The binder covered an acidic, mostly helical surface of an MmcQ/YjbR family DNA-binding protein from Actinomycetes. Small and nonpolar residues lined one target helix, with aspartates and glutamates around them and on a neighboring helix.

Target sequence: MATWDDVRRVATALPEVTEDAGEKLSWLVRKKAFAWERPLRRGDLEALGDAAPTGPVLCARTADVGVKEALVADDPAVYFTTPHFNGYPAVLVRLDLIALDELAELLEEAWLAQAPKRVAAAYLESRP

Starting minibinder, 83 residues: SNKFLSKSEKEKIKRKERREFYYNLFNQLVKIVKDDDGDLSASVKRKLVNQVAKEAKSVAPSDYDLDSFIKQFKKIYAKELNQ

The two are predicted to dock like this:
Amino acid sequence: MATWDDVRRVATALPEVTEDAGEKLSWLVRKKAFAWERPLRRGDLEALGDAAPTGPVLCARTADVGVKEALVADDPAVYFTTPHFNGYPAVLVRLDLIALDELAELLEEAWLAQAPKRVAAAYLESRP
Amino acid sequence: SNKFLSKSEKEKIKRKERREFYYNLFNQLVKIVKDDDGDLSASVKRKLVNQVAKEAKSVAPSDYDLDSFIKQFKKIYAKELNQ
Repeated sequence: MATWDDVRRVATALPEVTEDAGEKLSWLVRKKAFAWERPLRRGDLEALGDAAPTGPVLCARTADVGVKEALVADDPAVYFTTPHFNGYPAVLVRLDLIALDELAELLEEAWLAQAPKRVAAAYLESRP
Repeated sequence: SNKFLSKSEKEKIKRKERREFYYNLFNQLVKIVKDDDGDLSASVKRKLVNQVAKEAKSVAPSDYDLDSFIKQFKKIYAKELNQ
């Protein structure tokens, strides 16, 4: 459903976002990463076993760990996590399964989680 | 109080309500494990929370009863601590 071009388009539409296109894609607000390309590593594959997704994986910051857990509980086909991310407020996303409108909401929330308070407040006040 | 919501807009509202319920449920479950001096690993805590969340997902929205799921969690958590 969604592609890395979709992630780029949505993320860079948010204020003060830069893209780091090194070995893996990453999006930052004022030097803080809020979303990035996160292929599964050996430890993740061992933990997930046969359930490990094989498509592109996006990692996005969440406001807190509770938000991550709610997403995973509500839609485990799209959202998941691994022991590596235990206690860390970020969710893993099967990019090819997420709907575009949901991707936009996720990326906005990720940006809000990492943006400086003044930048986030200005954005929220300017929204229609 | 939008009377003429599209199917897509109604689906987004239901998704938001469902995630808000799960968020509140998870926050209460985390509070219970923090208040209970017991030492379960993060992996076990996640499994227990996911077990209750999975059962909550099988229930219609009109039956979202936070207290019932919290009571169920407390039983499962106490059983795990005694193993």

The binder's first helix made most of the contacts. Its Arg15, Arg18 and Arg19 formed salt bridges within the target's cluster of Asp74, Glu102 and Glu105, while its Tyr22, Tyr23 and Phe26 lay along the target between Asp64 and Asp74. Nothing was tested at the bench: all structures and binding outcomes here were computed. Each candidate was made from, and compared with, the current lead, initially the starting design.

## Candidate 1: R19H, R46S

Together, R19H and R46S were expected to reduce affinity. Binder Arg19 had formed salt bridges with target Asp74 and Glu102, and binder Arg46 with target Glu69. The model could not place the mutant reliably, perhaps because serine and a mostly neutral histidine offered acidic partners little attraction.

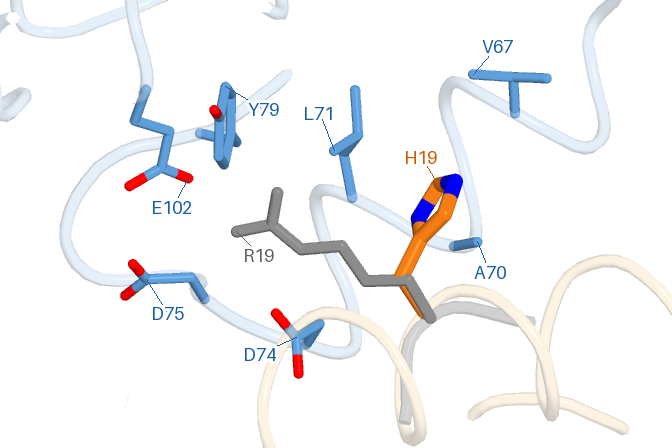
R19H near target Leu71, Asp74 and Glu102, with the old side chain gray, the new one orange and target residues blue. Throughout, dashed lines are the polar contacts of just the one model drawn; the text follows the consensus of the predictions, so the two can differ.

## Candidate 2: R19L, F26M

The candidate carrying R19L and F26M scored below the current lead. Leucine could not replace the charge of binder Arg19, and methionine removed the ring that had rested against target Glu69. With the binding arrangement uncertain, neither mutation could be singled out.

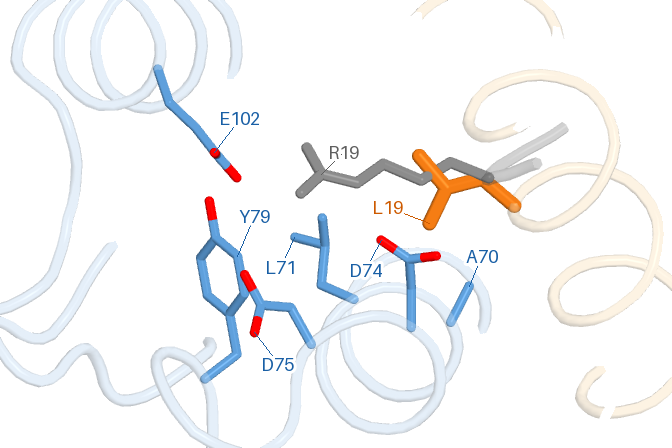
R19L beside target Leu71, Asp74 and Glu102.

## Candidate 3: R19F, F26V

Combining R19F with F26V was computed to be unfavorable. No dependable complex emerged. Phenylalanine probably suited the target's acids poorly, and valine may have been too short to reach target Glu69 as binder Phe26 had.

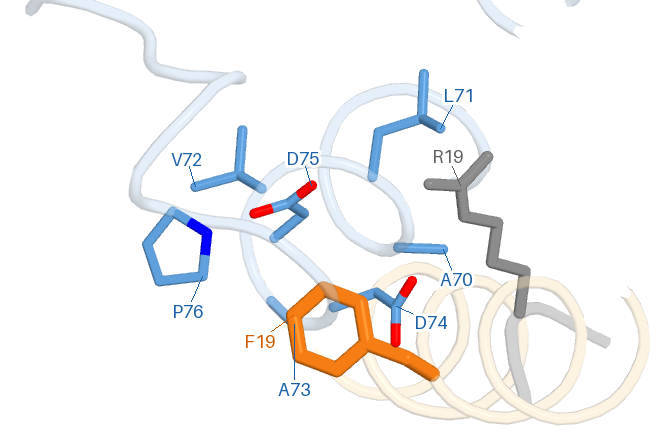
R19F, overlaid on the earlier pose, near target Leu71, Asp74 and Asp75.

## Candidate 4: D36E, I76T

D36E and I76T were predicted to boost binding, and both entered the current lead. Neither binder position, 36 in a loop or 76 in the third helix, touched the target consistently before or after. Elsewhere, binder Lys57 gained a hydrogen bond to the backbone of target Ala73, but the contacts gave no direct explanation.

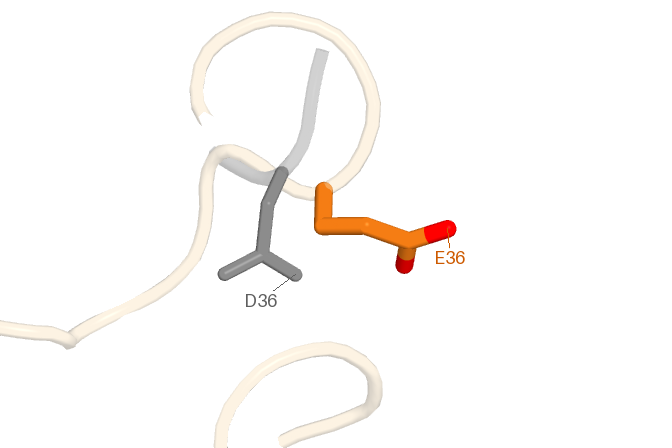
D36E, with no target residue close enough to draw.

## Candidate 5: D39N, K54E

With D39N and K54E, predicted binding stayed about the same, and neither was kept. The binder's loop position 39 and second-helix position 54 made no lasting target contact in either form.

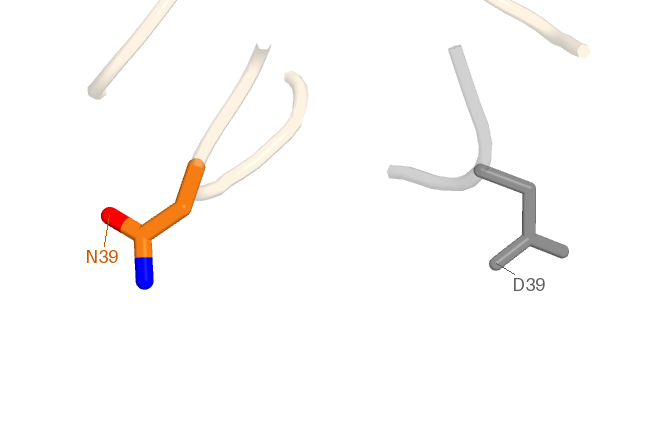
D39N, with the old binder overlaid on the new pose and no target residue in range.

## Candidate 6: R15N, R18N, N27H

R15N, R18N and N27H made the design far less likely to bind, by the model. Binder Arg15 had paired with target Glu102 and Glu105, and Arg18 with target Asp74, whereas Asn27 only grazed target Gly66. The mutant's placement was unresolved; trading long, charged arginines for short, neutral asparagines was a plausible cause.

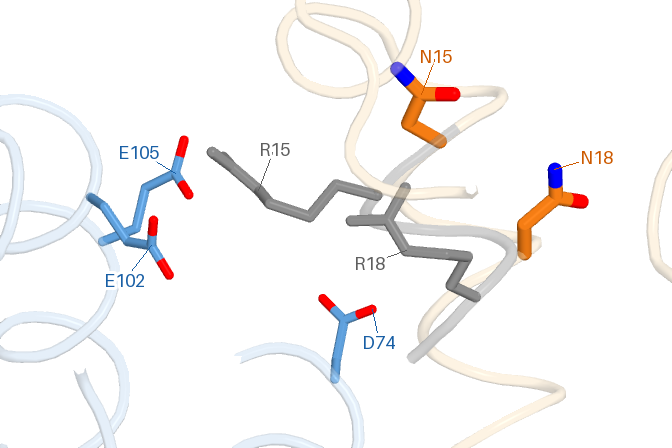
R15N and R18N, overlaid on the earlier pose, with target Asp74, Glu102 and Glu105.

## Candidate 7: R15P, Y22K

The pair R15P and Y22K was expected to reduce affinity sharply. Proline removed binder Arg15's charge and may have distorted the first helix, since it cannot donate a backbone hydrogen bond. Lysine replaced a ring that had covered target Ala70, Ala73 and Asp74. No convincing bound structure was found.

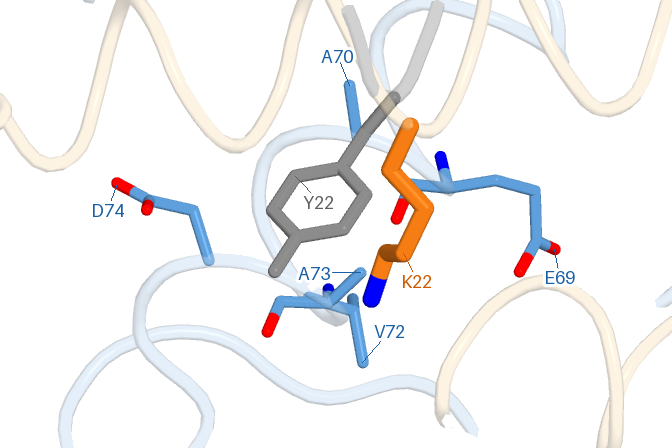
Y22K, overlaid on the earlier pose, facing target Ala70, Ala73 and Asp74.

## Candidate 8: K14E, K47E, K54E

K14E, K47E and K54E were expected to enhance affinity greatly, and all were carried forward. None of these positions in the binder's first two helices held a steady contact, before or after. Binder Phe69 now leaned on target Ala73, while binder Lys57 lost its hydrogen bond there.

Those shifts hardly explained such a gain, especially from adding negative charge against an acidic site. Possibly the glutamates stabilized the lysine-rich binder by easing repulsion within it.

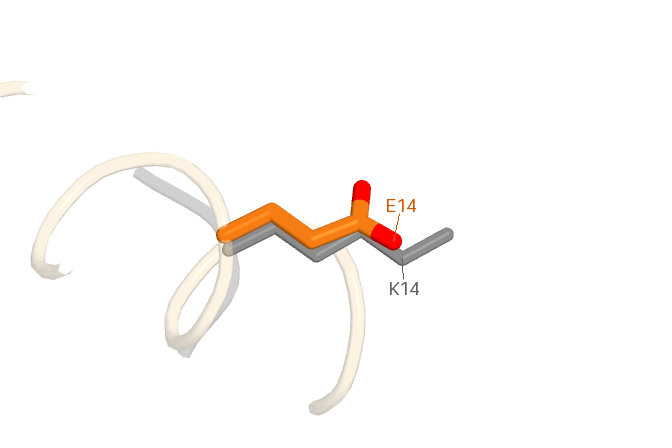
K14E, with no target residue near enough to show.

## Candidate 9: F69Y, T76K

Introducing F69Y and T76K was computed to be strongly unfavorable. In the binder's third helix, Phe69 had packed against target Ala73 and Thr76 had brushed target Asn86; neither replacement held a contact. The added hydroxyl, the long charged lysine, or both may have dislodged this edge of the interface.

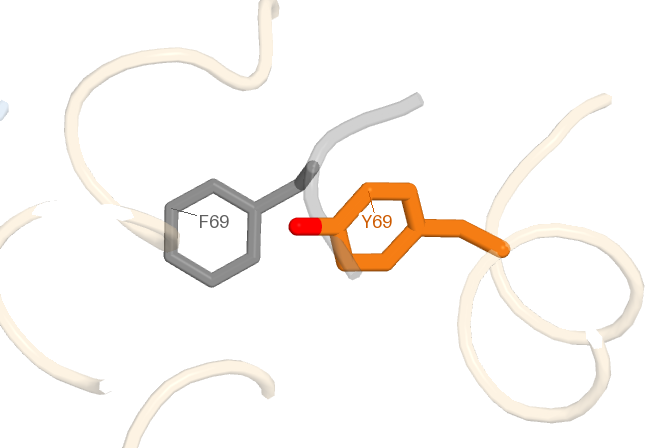
F69Y, with the old binder overlaid on the new pose and no target residue in range.

## Candidate 10: K12N, R19T

K12N with R19T scored far below the current lead. Binder Lys12 had formed a salt bridge with target Glu105, and Arg19 with target Asp74 and Glu102. The neutral replacements left no trustworthy pose, again suggesting that this face of the binder needed positive charge.

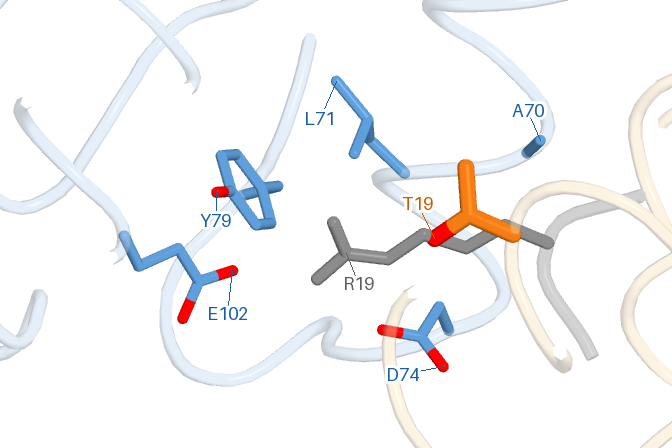
R19T near target Leu71, Asp74 and Glu102.

## Candidate 11: R19K, V30Y

R19K and V30Y made the design more likely to bind, by the model, and it became the current lead. Binder Lys19 lay against target Ala70 and Asp74, giving up arginine's salt bridges and its contact with target Leu71. Binder Tyr30 lightly touched target Val65 and Gly87, where valine had made no steady contact.

Meanwhile, binder Arg15 gained packing against target Asp74 and salt bridges to Asp74 and Asp75, as binder Arg18 and Tyr22 stopped packing against Asp74. The smaller lysine may have made room for Arg15 while preserving charge, though its effect was not separated from that of Tyr30.

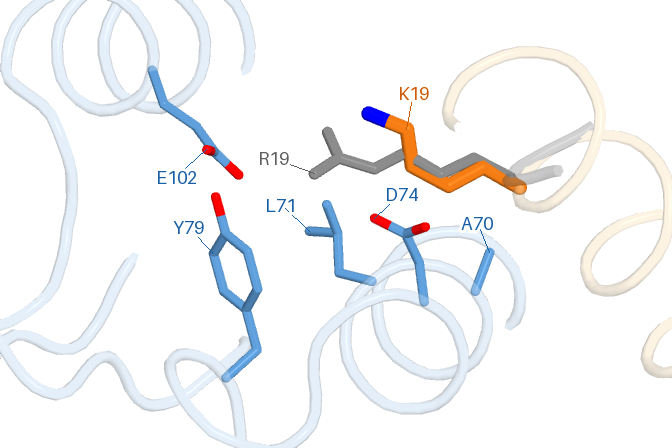
R19K beside target Ala70, Leu71, Asp74 and Glu102.

## Candidate 12: R15E, F69D

R15E and F69D were predicted to diminish binding severely. Binder Arg15 had engaged target Asp74, Asp75 and Glu102, which would probably repel a glutamate. Aspartate was also an unlikely substitute for binder Phe69 against the nonpolar target Ala73. The model settled on no clear complex.

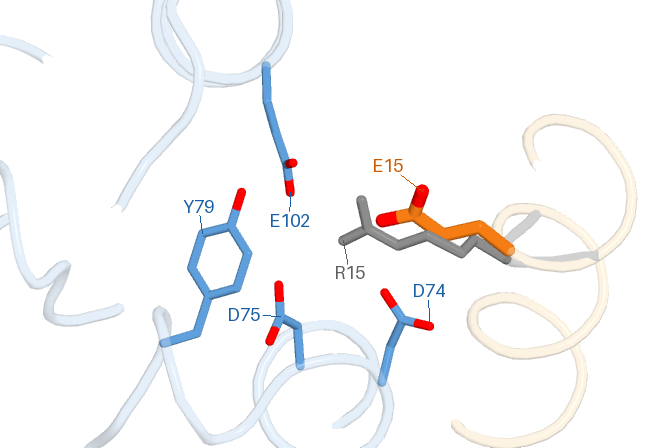
R15E, overlaid on the earlier pose, near target Asp74, Asp75 and Glu102.

## Candidate 13: R15K, Y23S, F69Y

The combination of R15K, Y23S and F69Y scored far below the current lead, and its placement was uncertain. Lysine kept binder Arg15's charge but lacked its broad guanidinium group, which can span several acids. Serine removed binder Tyr23, which had hydrogen-bonded to target Asp64 and covered Gly66 and Val67, and F69Y altered the ring against target Ala73. Any of these could have contributed.

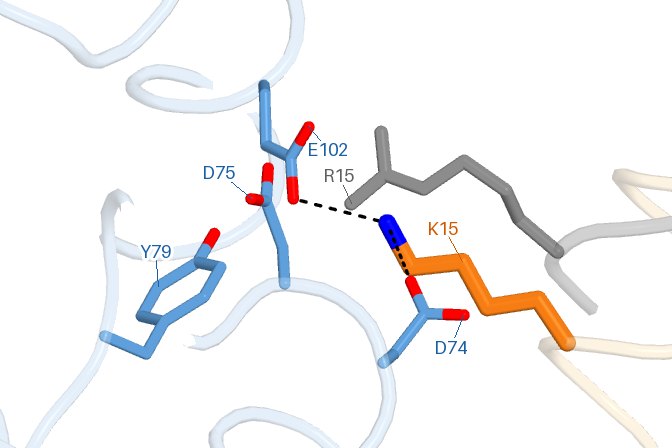
R15K among target Asp74, Asp75, Tyr79 and Glu102.

## Candidate 14: K19N, N27H

For K19N with N27H, the model predicted a large loss of affinity. New contacts could not be assigned. Asparagine lacked the reach and charge of binder Lys19 beside target Ala70 and Asp74, while a bulkier histidine might have crowded target Gly66.

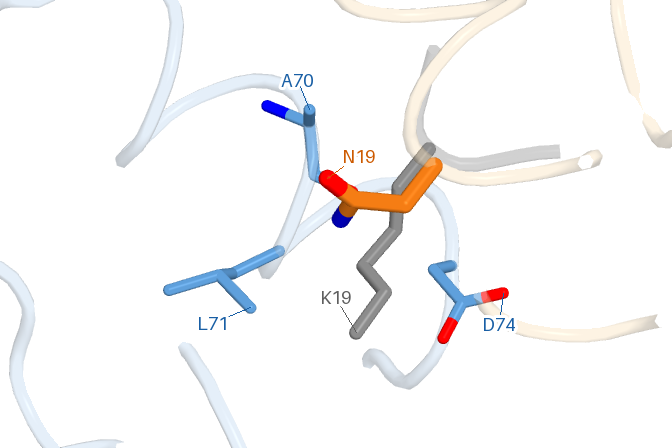
K19N next to target Ala70, Leu71 and Asp74.

## Candidate 15: R18Y, Y22M

R18Y plus Y22M was computed to be highly unfavorable. Binder Arg18 had paired with target Asp74, and binder Tyr22 had lain across target Ala70 and Ala73. No reliable pose remained, plausibly reflecting the loss of the charge, the flat ring, or both.

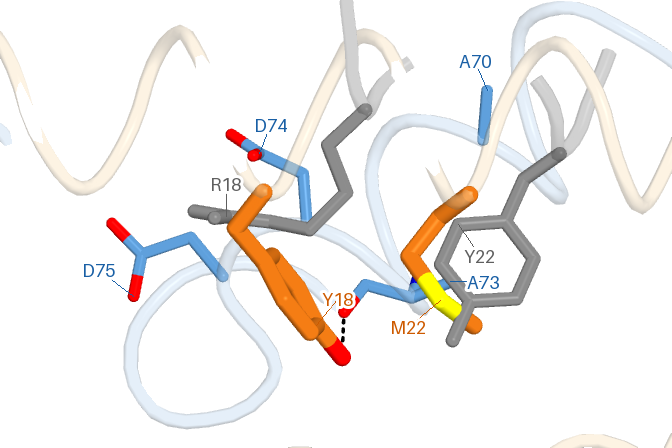
R18Y and Y22M with target Ala70, Ala73, Asp74 and Asp75.

## Candidate 16: Y23S, T76I

With Y23S and T76I, binding became much less likely, by the model, and the complex was poorly defined. Binder Thr76 had by now settled against target Asn86, so reverting it may have cost something. Yet the starting design had docked with Ile76, making the loss of binder Tyr23 from target Asp64, Gly66 and Val67 the likelier cause.

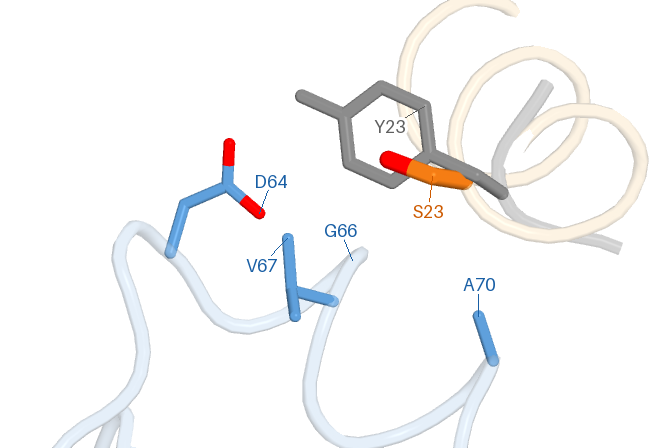
Y23S facing target Asp64, Gly66 and Val67.

## Candidate 17: K19R, F26Y, Q28L

K19R, F26Y and Q28L together were expected to reduce affinity. Binder Arg19 recovered its salt bridges to target Asp74 and Glu102, but binder Arg15 lost its hold on target Asp74 and Asp75. Binder Tyr26 covered target Val65, Gly66 and Glu69 just as phenylalanine had, and position 28 stayed out of contact. This reversal of candidate 11's rearrangement suggested, without proving, that the arginines competed for the same acids.

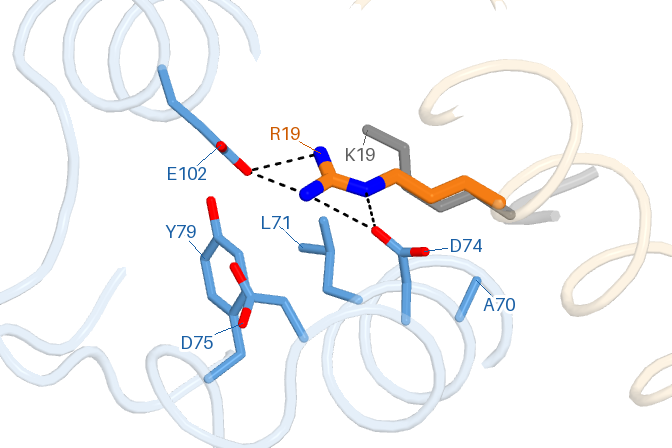
K19R near target Leu71, Asp74, Asp75 and Glu102.

## Candidate 18: R18H, N27S

R18H and N27S were predicted to diminish binding greatly. Binder His18 packed against and hydrogen-bonded to target Asp74, but arginine's salt bridge was gone, and Ser27 lost asparagine's faint touch on target Gly66. A neutral hydrogen bond may have been a poor substitute for a charge pair.

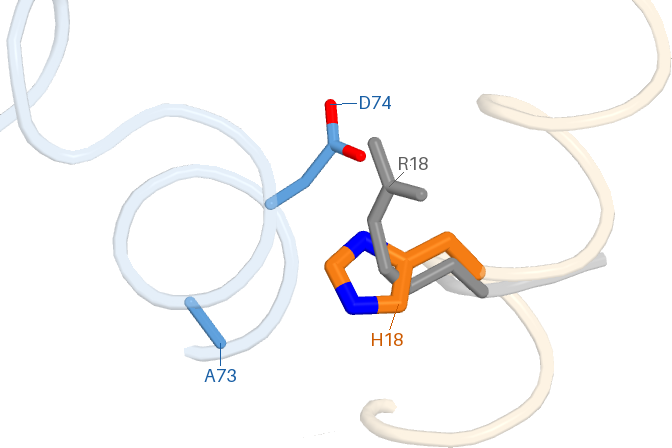
R18H beside target Ala73 and Asp74.

## What the predictions favored

The best design was candidate 11, which scored far above the start and had a confidently predicted interface. It carried K14E, R19K, V30Y, D36E, K47E, K54E and I76T.

Final sequence: SNKFLSKSEKEKIERKERKEFYYNLFNQLYKIVKDEDGDLSASVKRELVNQVAEEAKSVAPSDYDLDSFIKQFKKTYAKELNQ

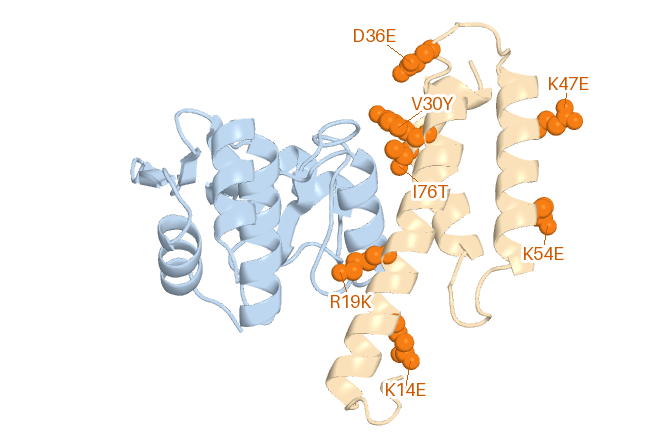
The final complex, with the target pale blue, the binder pale orange and side chains that differ from the start as orange spheres.

The predictions favored a first helix that met the target's acids with long, positive side chains. Binder Arg15 reached target Asp74, Asp75 and Glu102, Arg18 paired with target Asp74, and Lys12 with target Asp101. At binder position 19, lysine appeared preferable to arginine, and every candidate with a neutral residue there scored lower.

Farther along, the model favored aromatic rings over the target's small residues: binder Tyr22 on Ala70 and Ala73, Tyr23 on Gly66 and Val67 with a hydrogen bond to Asp64, and Phe26 on Val65, Gly66 and Glu69. From the third helix, binder Phe69 rested on target Ala73 and Thr76 on target Asn86.

Because mutations came in groups, these individual preferences remained inferences. The predictions argued against neutralizing or reversing the interface's positive charges, replacing its rings with small or charged side chains, or putting proline in the contact helix. Added glutamates were favored away from the interface, where they replaced a group of lysines.